User: The target is a Fis family transcriptional regulator from Halomonas.

Target sequence: MIAKKERGKMERRLTASLTHACEQAKPVLPGFSWLTHEADYQRFPESLVVTWVFDTHPNLANALKGDARQYIEDLTAEALAEAGLDVGDISRHLDFDSEEACQREHGGDWQRRLRTKPTRH

Starting nanobody: DVQLVESGGGLVQPGGSLRLSCVASGFNFIMYTMGWVRQAPGKGLEWVSEIYSLGRSRYADSVKGRFAISRDNAKNTLYLQMNRLKPEDTAVYYCARGEVRGLRIDYAGQGTQVTVSS

Computed backbone of the complex, before any changes:
């Protein structure tokens, strides 16, 4: 749990460092579109999830393997470290999705799609 | 082929400065943590510094405050600015890719000699 006063500071740090990571990754990862983070500050940082969103399933599938997957893990961990967080297993804090899947399953409504995702520990 | 080519070494007096460069080719430079290790005469490899993709850097205690690592991702080039050099800094300096702090290096260059002597 994190104090209410510190939640605002942490949210601003996370937003800044993850925006930096997003901008860095866009020219590197084919089809990468945007990322977002979600956290329950009563279960922080364990509840923190960063979702990386790609345009199509083929581009997402390619990003999940080899050097691209490692790059995503390293970049996310570095962004969290810039925000003052040292998490143990970065893979527990990552999720992946695509615009293609959101369009097919939720008509492009990301608010609805993100709300229905399974909760991470 | 992965290539790492160091330059900028030389002979310098104590208190002097040098700037090392390492030009990388054969891989997507921006995706990798890069760093410097060194080997003094008759000694094993020693970690010096590393820099991550977003620019966050770390230093061995022996060089902290005197050395500055940087990278130019557009030029595929890694740098090490070495200030207030001491005789103890005499070594061959290697540009490295991999888990550089852990000395689990998958590629290293040929090295560049730095000699700090009166």
């Amino acid at each position: 749990m994190i104090a209410k006063k510190e939640r605002g500071k942490m949210e601003r740090r996370l937003t800044a460092s993850l925006t930096h990571a997003c901008e860095q990754a866009k020219p590197v990862l084919p089809g990468f579109s945007w990322l977002t983070h979600e956290a329950d500050y009563q279960r922080f940082p364990e509840s923190l999830v960063v979702t990386w969103v790609f345009d199509t399933h083929p581009n997402l599938a390619n990003a999940l393997k080899g050097d691209a997957r490692q790059y995503i893990e390293d970049l996310t961990a570095e962004a969290l470290a810039e925000a003052g967080l040292d998490v143990g297993d970065i893979s527990r804090h990552l999720d992946f999705d695509s615009e293609e899947a959101c369009q097919r399953e939720h008509g492009g409504d990301w608010q609805r799609r993100l709300r229905t995702k399974p909760t991470r520990h | 082929d992965v290539q790492l080519v160091e330059s900028g070494g030389g002979l310098v007096q104590p208190g002097g400065s040098l700037r090392l460069s390492c030009v990388a080719s054969g891989f997507n430079f921006i995706m990798y943590t890069m760093g410097w290790v060194r080997q003094a005469p008759g000694k094993g490899l020693e970690w010096v510094s590393e820099i991550y993709s977003l620019g966050r850097s770390r230093y061995a205690d022996s060089v902290k405050g005197r050395f500055a690592i940087s990278r130019d991702n557009a030029k595929n080039t890694l740098y090490l600015q070495m200030n207030r050099l001491k005789p103890e800094d005499t070594a061959v300096y290697y540009c490295a890719r991999g888990e550089v702090r852990g000395l689990r290096i998958d590629y290293a260059g040929q090295g560049t000699q730095v000699t700090v002597s009166s």

Advisor: Every structure and binding effect described here is a computed prediction, not a measurement.

User: With residues numbered sequentially along each chain, round one swaps the nanobody's tyrosine 32 to phenylalanine and leucine 54 to tyrosine. What happens?

Advisor: It ranks worse, so the starting design stays the template for further swaps. There, Tyr32 hydrogen-bonds to target Asp67, and Leu54 nestles among the target's helical residues His20, Ala21, Gln24, Leu75, Glu78 and Ala79. The variant cannot be placed reliably. Phenylalanine lacks the bonding hydroxyl and tyrosine may crowd that pocket, so either could be responsible.

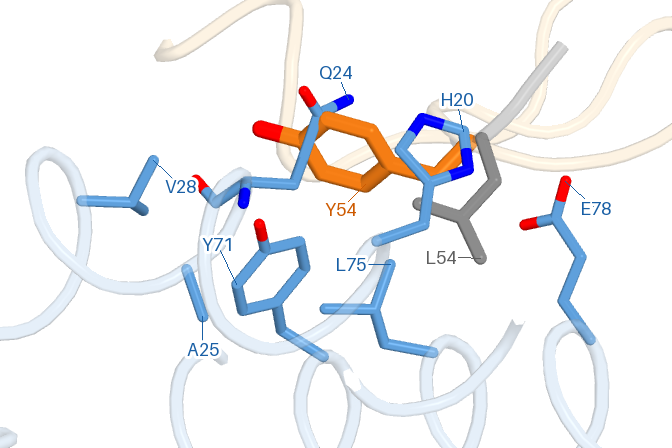
Leucine 54 to tyrosine is overlaid on the earlier pose near target His20, Gln24 and Leu75, with the old side chain gray, the new orange and the target blue. Each close-up shows one of several predicted models, with close polar atoms joined by dashes; the text goes by what most predictions agree on, which may be fewer bonds.

User: What about tyrosine 52 to tryptophan with leucine 54 to arginine?

Advisor: This is inferior by the score. Binder Tyr52 originally rests against target Glu78, but no dependable arrangement emerges after the swaps. Arginine's charge may suit the partly nonpolar pocket poorly.

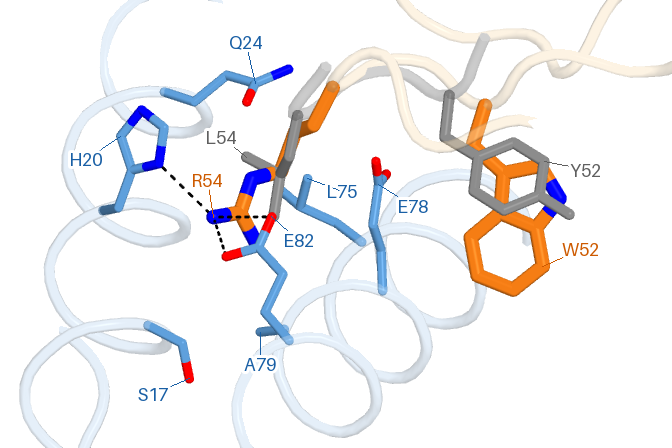
Tyrosine 52 to tryptophan and leucine 54 to arginine appear beside target His20, Leu75 and Glu78.

User: And tyrosine 52 to tryptophan with leucine 54 to methionine?

Advisor: The pair ranks better and becomes the template. Trp52 still leans on target Glu78. Met54 keeps leucine's backbone hydrogen bond to Glu78 and its pocket contacts, apart from Gln24. A broader ring and a flexible nonpolar chain may fit more comfortably, though their contributions cannot be separated.

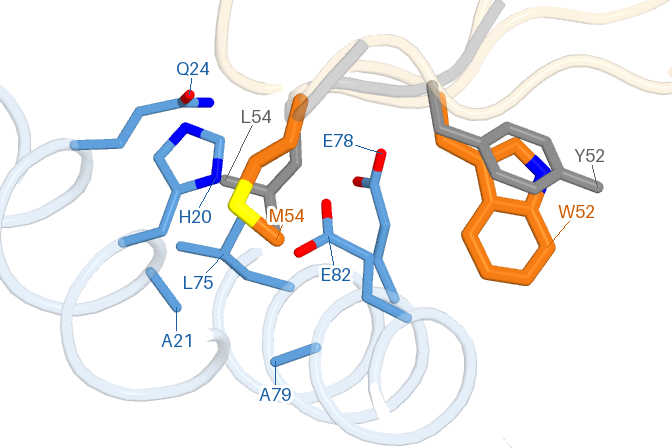
Tyrosine 52 to tryptophan and leucine 54 to methionine appear with target His20, Ala21, Leu75 and Glu78.

User: How does serine 53 to threonine fare?

Advisor: It is predicted to bind more weakly. Ser53 makes backbone hydrogen bonds with target Gln24 and Glu78. Threonine loses the Gln24 bond, while touching target Tyr71 and adding a bond to Glu78. Binder Trp52 and Met54 gain contacts, but Ile30 leaves Gln24. The branched side chain perhaps shifts the loop unfavorably.

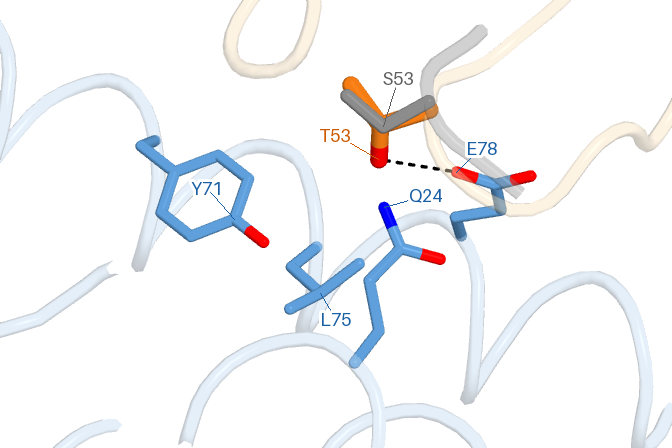
Serine 53 to threonine is shown among target Gln24, Tyr71, Leu75 and Glu78.

User: What comes of asparagine 28 to glutamine and glycine 102 to serine?

Advisor: The result is superior by the score, and both swaps enter the template. Gln28 only grazes target Val28, as asparagine does, and position 102 has no lasting target contact either way. Binder Ser53 even loses its bond to target Gln24, so the contacts leave this gain unexplained.

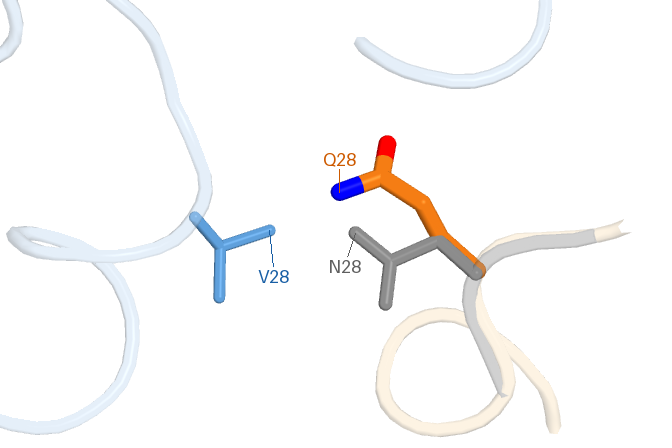
Asparagine 28 to glutamine is shown beside target Val28.

User: Suppose the next round takes tryptophan 52 to tyrosine and methionine 54 to leucine?

Advisor: Restoring the original pair ranks worse. Tyr52 still meets target Glu78, and Leu54 and Ser53 regain target Gln24, but binder Arg56 loses a salt bridge with target Glu82. The comparison again favors tryptophan and methionine together.

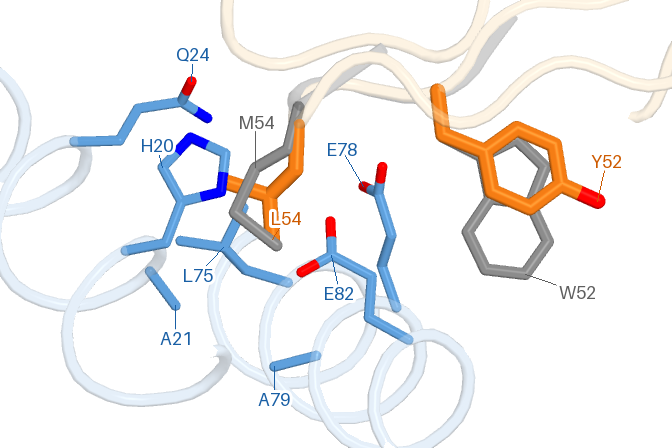
Tryptophan 52 to tyrosine and methionine 54 to leucine appear near target Gln24, Glu78 and Glu82.

User: How about methionine 31 to tryptophan and tryptophan 52 to histidine?

Advisor: That ranks far worse. In the template, Met31 lies against target Val28, Asp67 and Tyr71, while the variant has no trustworthy placement. A bulky ring may not fit there, and histidine may cover target Glu78 less well.

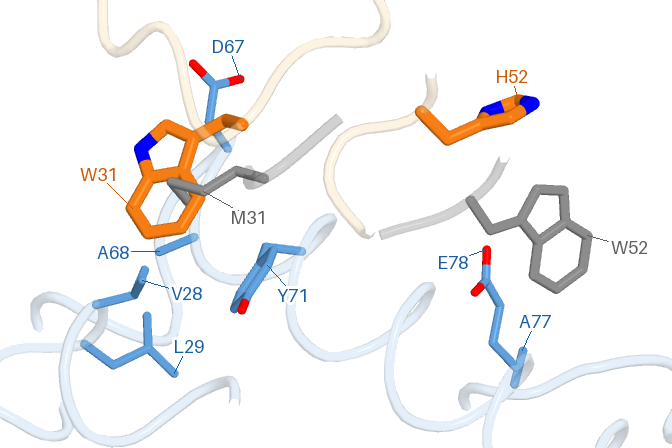
Methionine 31 to tryptophan and tryptophan 52 to histidine appear with target Val28, Tyr71 and Glu78.

User: And methionine 31 to tyrosine with tryptophan 52 to tyrosine?

Advisor: Predicted binding is much weaker, and the docking is uncertain. Tyr52 sits against target Glu78 in other designs, so suspicion falls more on replacing flexible Met31 with a rigid ring.

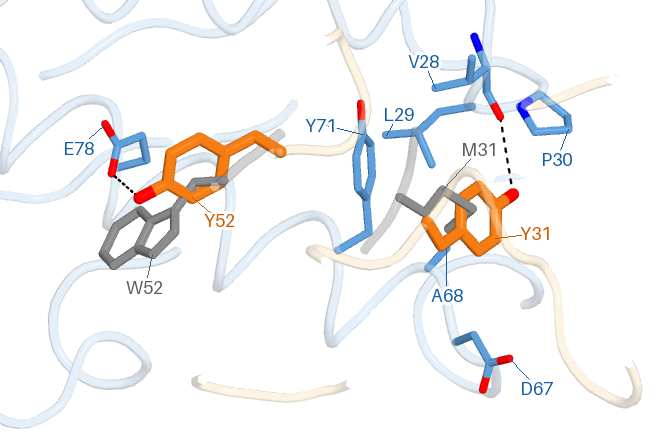
Methionine 31 to tyrosine and tryptophan 52 to tyrosine appear near target Val28, Tyr71 and Glu78.

User: What of methionine 31 to lysine plus methionine 54 to tyrosine?

Advisor: It is far inferior by the score. Both methionines provide packing in the template, and no clear binding mode survives their replacement. Lysine might seem a partner for target Asp67, but its charge may be unwelcome beside Val28 and Tyr71, while tyrosine may overfill the other pocket.

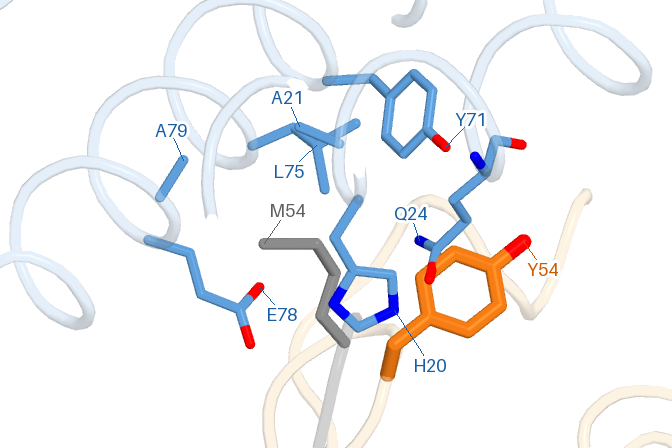
Methionine 54 to tyrosine is overlaid on the earlier pose among target His20, Gln24 and Leu75.

User: What does tyrosine 32 to arginine do alone?

Advisor: It ranks worse, although the hydrogen bond to target Asp67 becomes a salt bridge. Binder Thr33 and Trp52 also reach target Asp74, but Ile30, Ser53 and Arg56 lose their respective links to target Gln24, Glu78 and Glu82. The new charge pair seems to come at the expense of the wider interface.

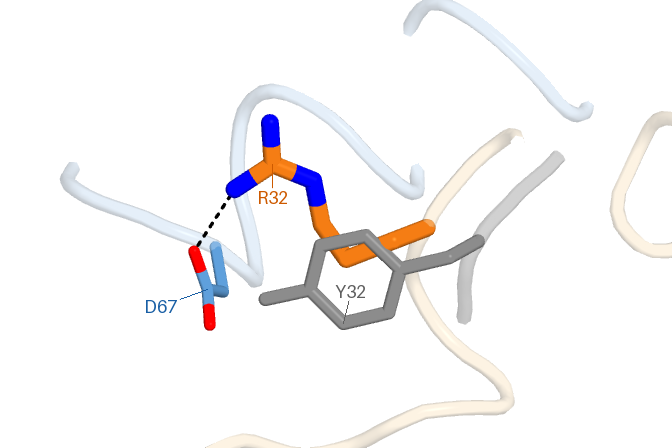
Tyrosine 32 to arginine is shown beside target Asp67.

User: And glycine 55 to glutamate?

Advisor: The variant is predicted to bind far more weakly. Gly55 makes a backbone hydrogen bond to target Glu78, whereas the glutamate version finds no convincing position. Repulsion between the acids is plausible, as is strain in a turn that needs glycine's flexibility.

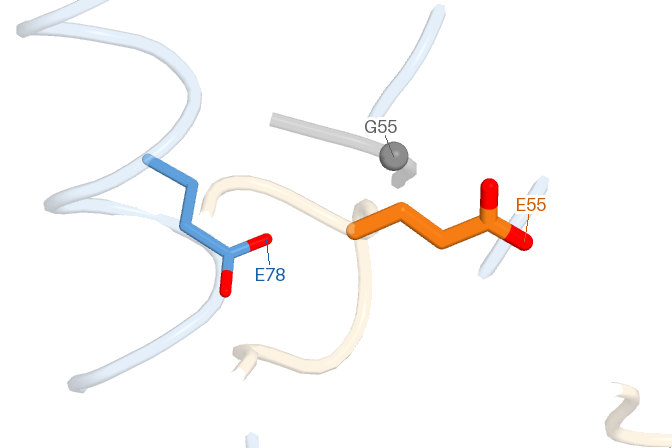
Glycine 55 to glutamate is shown beside target Glu78.

User: What follows from tyrosine 32 to valine and methionine 54 to tyrosine?

Advisor: The design ranks far worse, with no reliable structure for the complex. Valine cannot reproduce tyrosine's hydrogen bond to target Asp67, and a ring may again be too large for Met54's pocket.

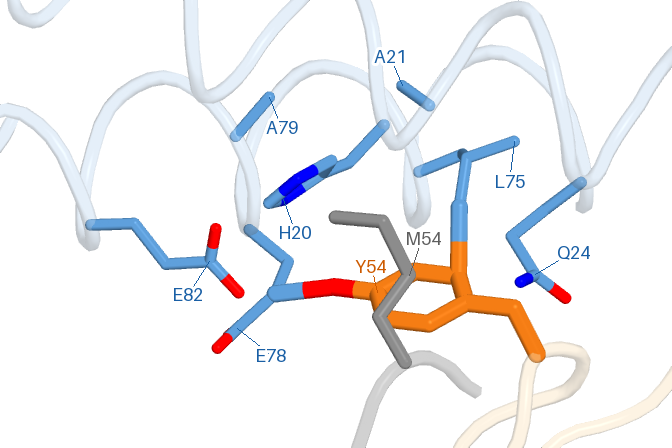
Methionine 54 to tyrosine appears among target His20, Ala21, Leu75 and Glu78.

User: How do methionine 31 to leucine and serine 53 to methionine compare?

Advisor: They are far inferior by the score. Leu31 keeps target Val28 and Tyr71 but misses Asp67. Met53 retains the backbone bond to target Glu78 and adds packing against Asp74 and Leu75, while binder Ile30 loses target Gln24. Shorter reach at 31 or extra bulk at 53 could outweigh the additions.

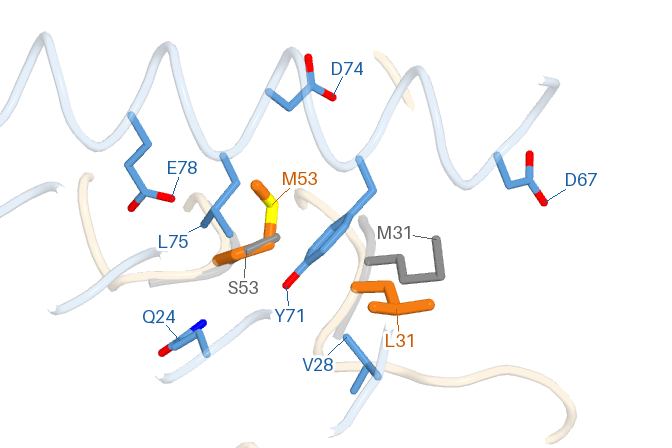
Methionine 31 to leucine and serine 53 to methionine appear with target Val28, Asp67, Tyr71 and Asp74.

User: What about serine 53 to arginine with methionine 54 to isoleucine?

Advisor: Much weaker binding is predicted. Both original residues grip target Glu78 through backbone bonds, and the variant's placement is unresolved. A long charged chain beside a branched one may distort this loop.

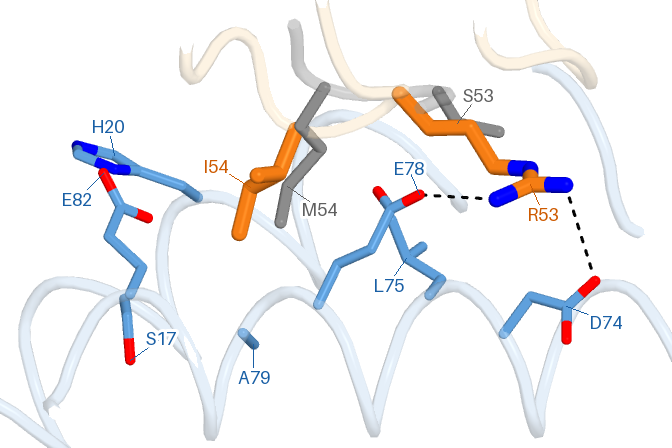
Serine 53 to arginine and methionine 54 to isoleucine appear near target His20, Asp74 and Glu78.

User: And threonine 33 to isoleucine?

Advisor: This ranks far better and becomes the template. Thr33 has no persistent target contact, whereas Ile33 presses against target Asp74. Binder Trp52 also gains Asp74, Tyr32 adds packing against target Asp67, and Ser53 recovers its bond to target Gln24, although Arg56's salt bridge disappears. The larger nonpolar side chain probably fills a gap and settles its neighbors.

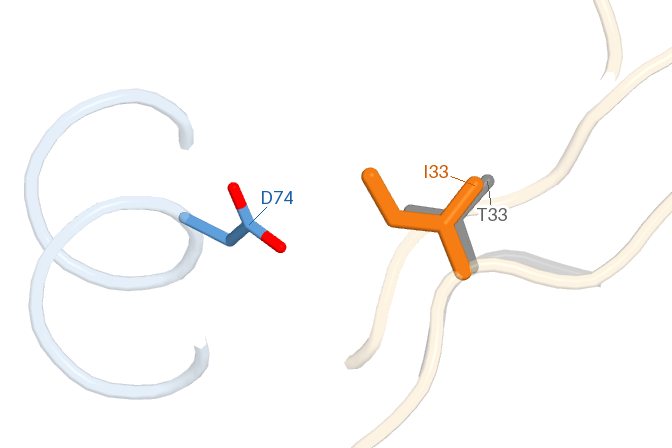
Threonine 33 to isoleucine is shown beside target Asp74.

User: What happens with isoleucine 30 to tyrosine and serine 53 to glutamate?

Advisor: The pair ranks far worse, and the modelled nanobody sits differently. Both positions leave target Gln24 for His57, and Glu53 forms a salt bridge with target Arg113 while lying near like-charged Glu105. An acid may be poorly tolerated beside Glu78 at the original site.

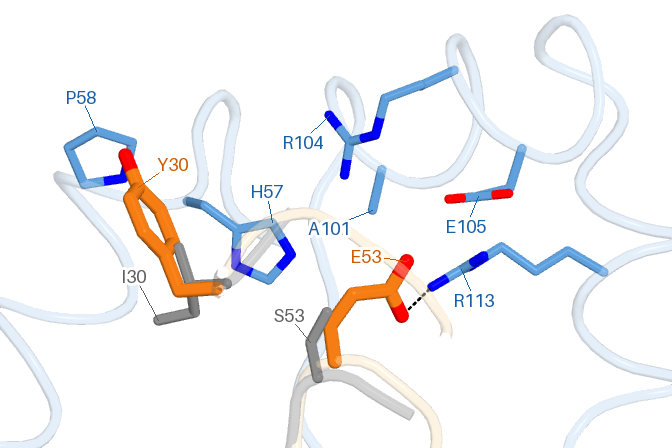
Isoleucine 30 to tyrosine and serine 53 to glutamate appear near target His57, Glu105 and Arg113, with the old binder overlaid on the new pose.

User: And serine 53 to tyrosine by itself?

Advisor: By the score, it is far inferior. Tyr53 keeps the backbone bond to target Glu78 but not Gln24, touches Tyr71, Asp74 and Leu75, and hydrogen-bonds to Asp74. Meanwhile binder Ile30, Met31 and Ile33 lose target Gln24, Asp67 and Asp74, respectively. The ring apparently gains its contacts by displacing its neighbors.

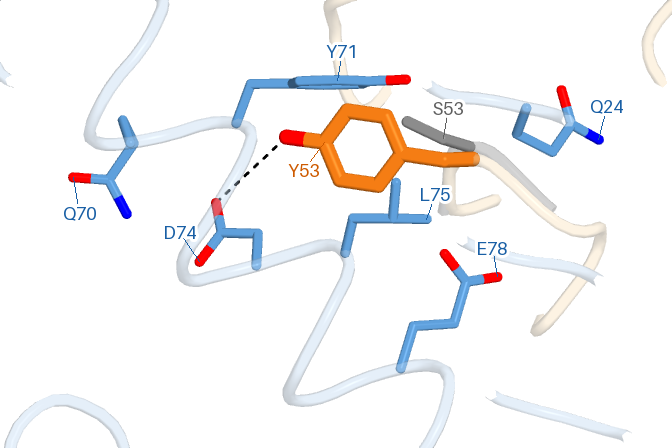
Serine 53 to tyrosine is shown among target Tyr71, Asp74, Leu75 and Glu78.

User: How about tyrosine 32 to leucine and arginine 56 to phenylalanine?

Advisor: Binding is expected to be weaker. Leu32 gives up tyrosine's hold on target Asp67, and Ser53 loses its bond to target Gln24. Phe56 preserves arginine's backbone bond to target Glu78 and its packing against Glu78 and Ala81, making position 32 the likelier cause.

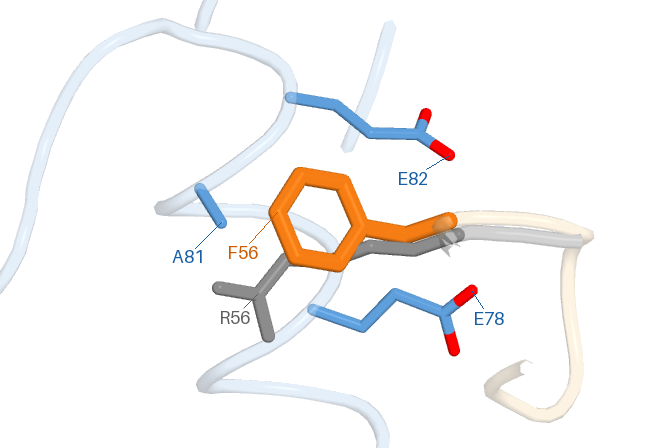
Arginine 56 to phenylalanine is shown with target Glu78, Ala81 and Glu82.

User: Which design is best overall, and what does this target want?

Advisor: The template from round fifteen is best, ranking far better than the start. It carries asparagine 28 to glutamine, threonine 33 to isoleucine, tyrosine 52 to tryptophan, leucine 54 to methionine and glycine 102 to serine, and its interface is confidently predicted.

Final nanobody: DVQLVESGGGLVQPGGSLRLSCVASGFQFIMYIMGWVRQAPGKGLEWVSEIWSMGRSRYADSVKGRFAISRDNAKNTLYLQMNRLKPEDTAVYYCARGEVRSLRIDYAGQGTQVTVSS

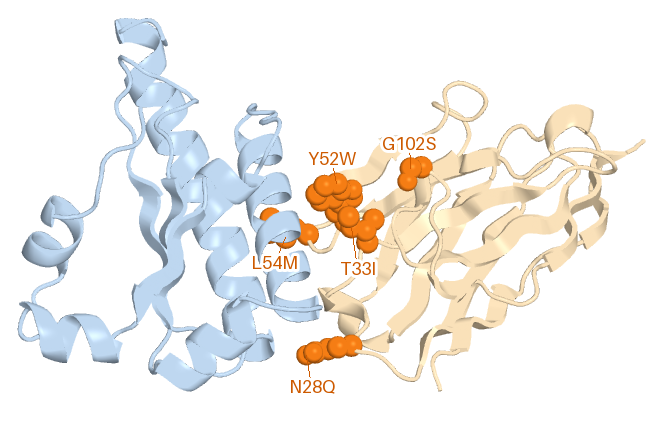
The whole complex shows the target in pale blue and the binder in pale orange, with side chains that differ from the start as orange spheres.

The predictions favor a binder whose residues 53 to 56 hold target Glu78 through backbone hydrogen bonds, with a small serine at 53 and glycine at 55. Around that anchor they favor largely nonpolar packing: Met54 in the pocket by target His20 and Leu75, Met31 against target Val28, Asp67 and Tyr71, Ile30 on target Gln24, and Trp52 across target Asp74, Ala77 and Glu78. Tyr32 supplies a ring and a hydrogen bond for target Asp67, and Ile33 against target Asp74 is the clearest individual gain.

They disfavor larger side chains at 53, glutamate at 55 and arginine at 32. Rings at 31 or 54 also look unfavorable, though that evidence comes only from paired swaps. New contacts tend not to pay when they pull neighboring residues off the target.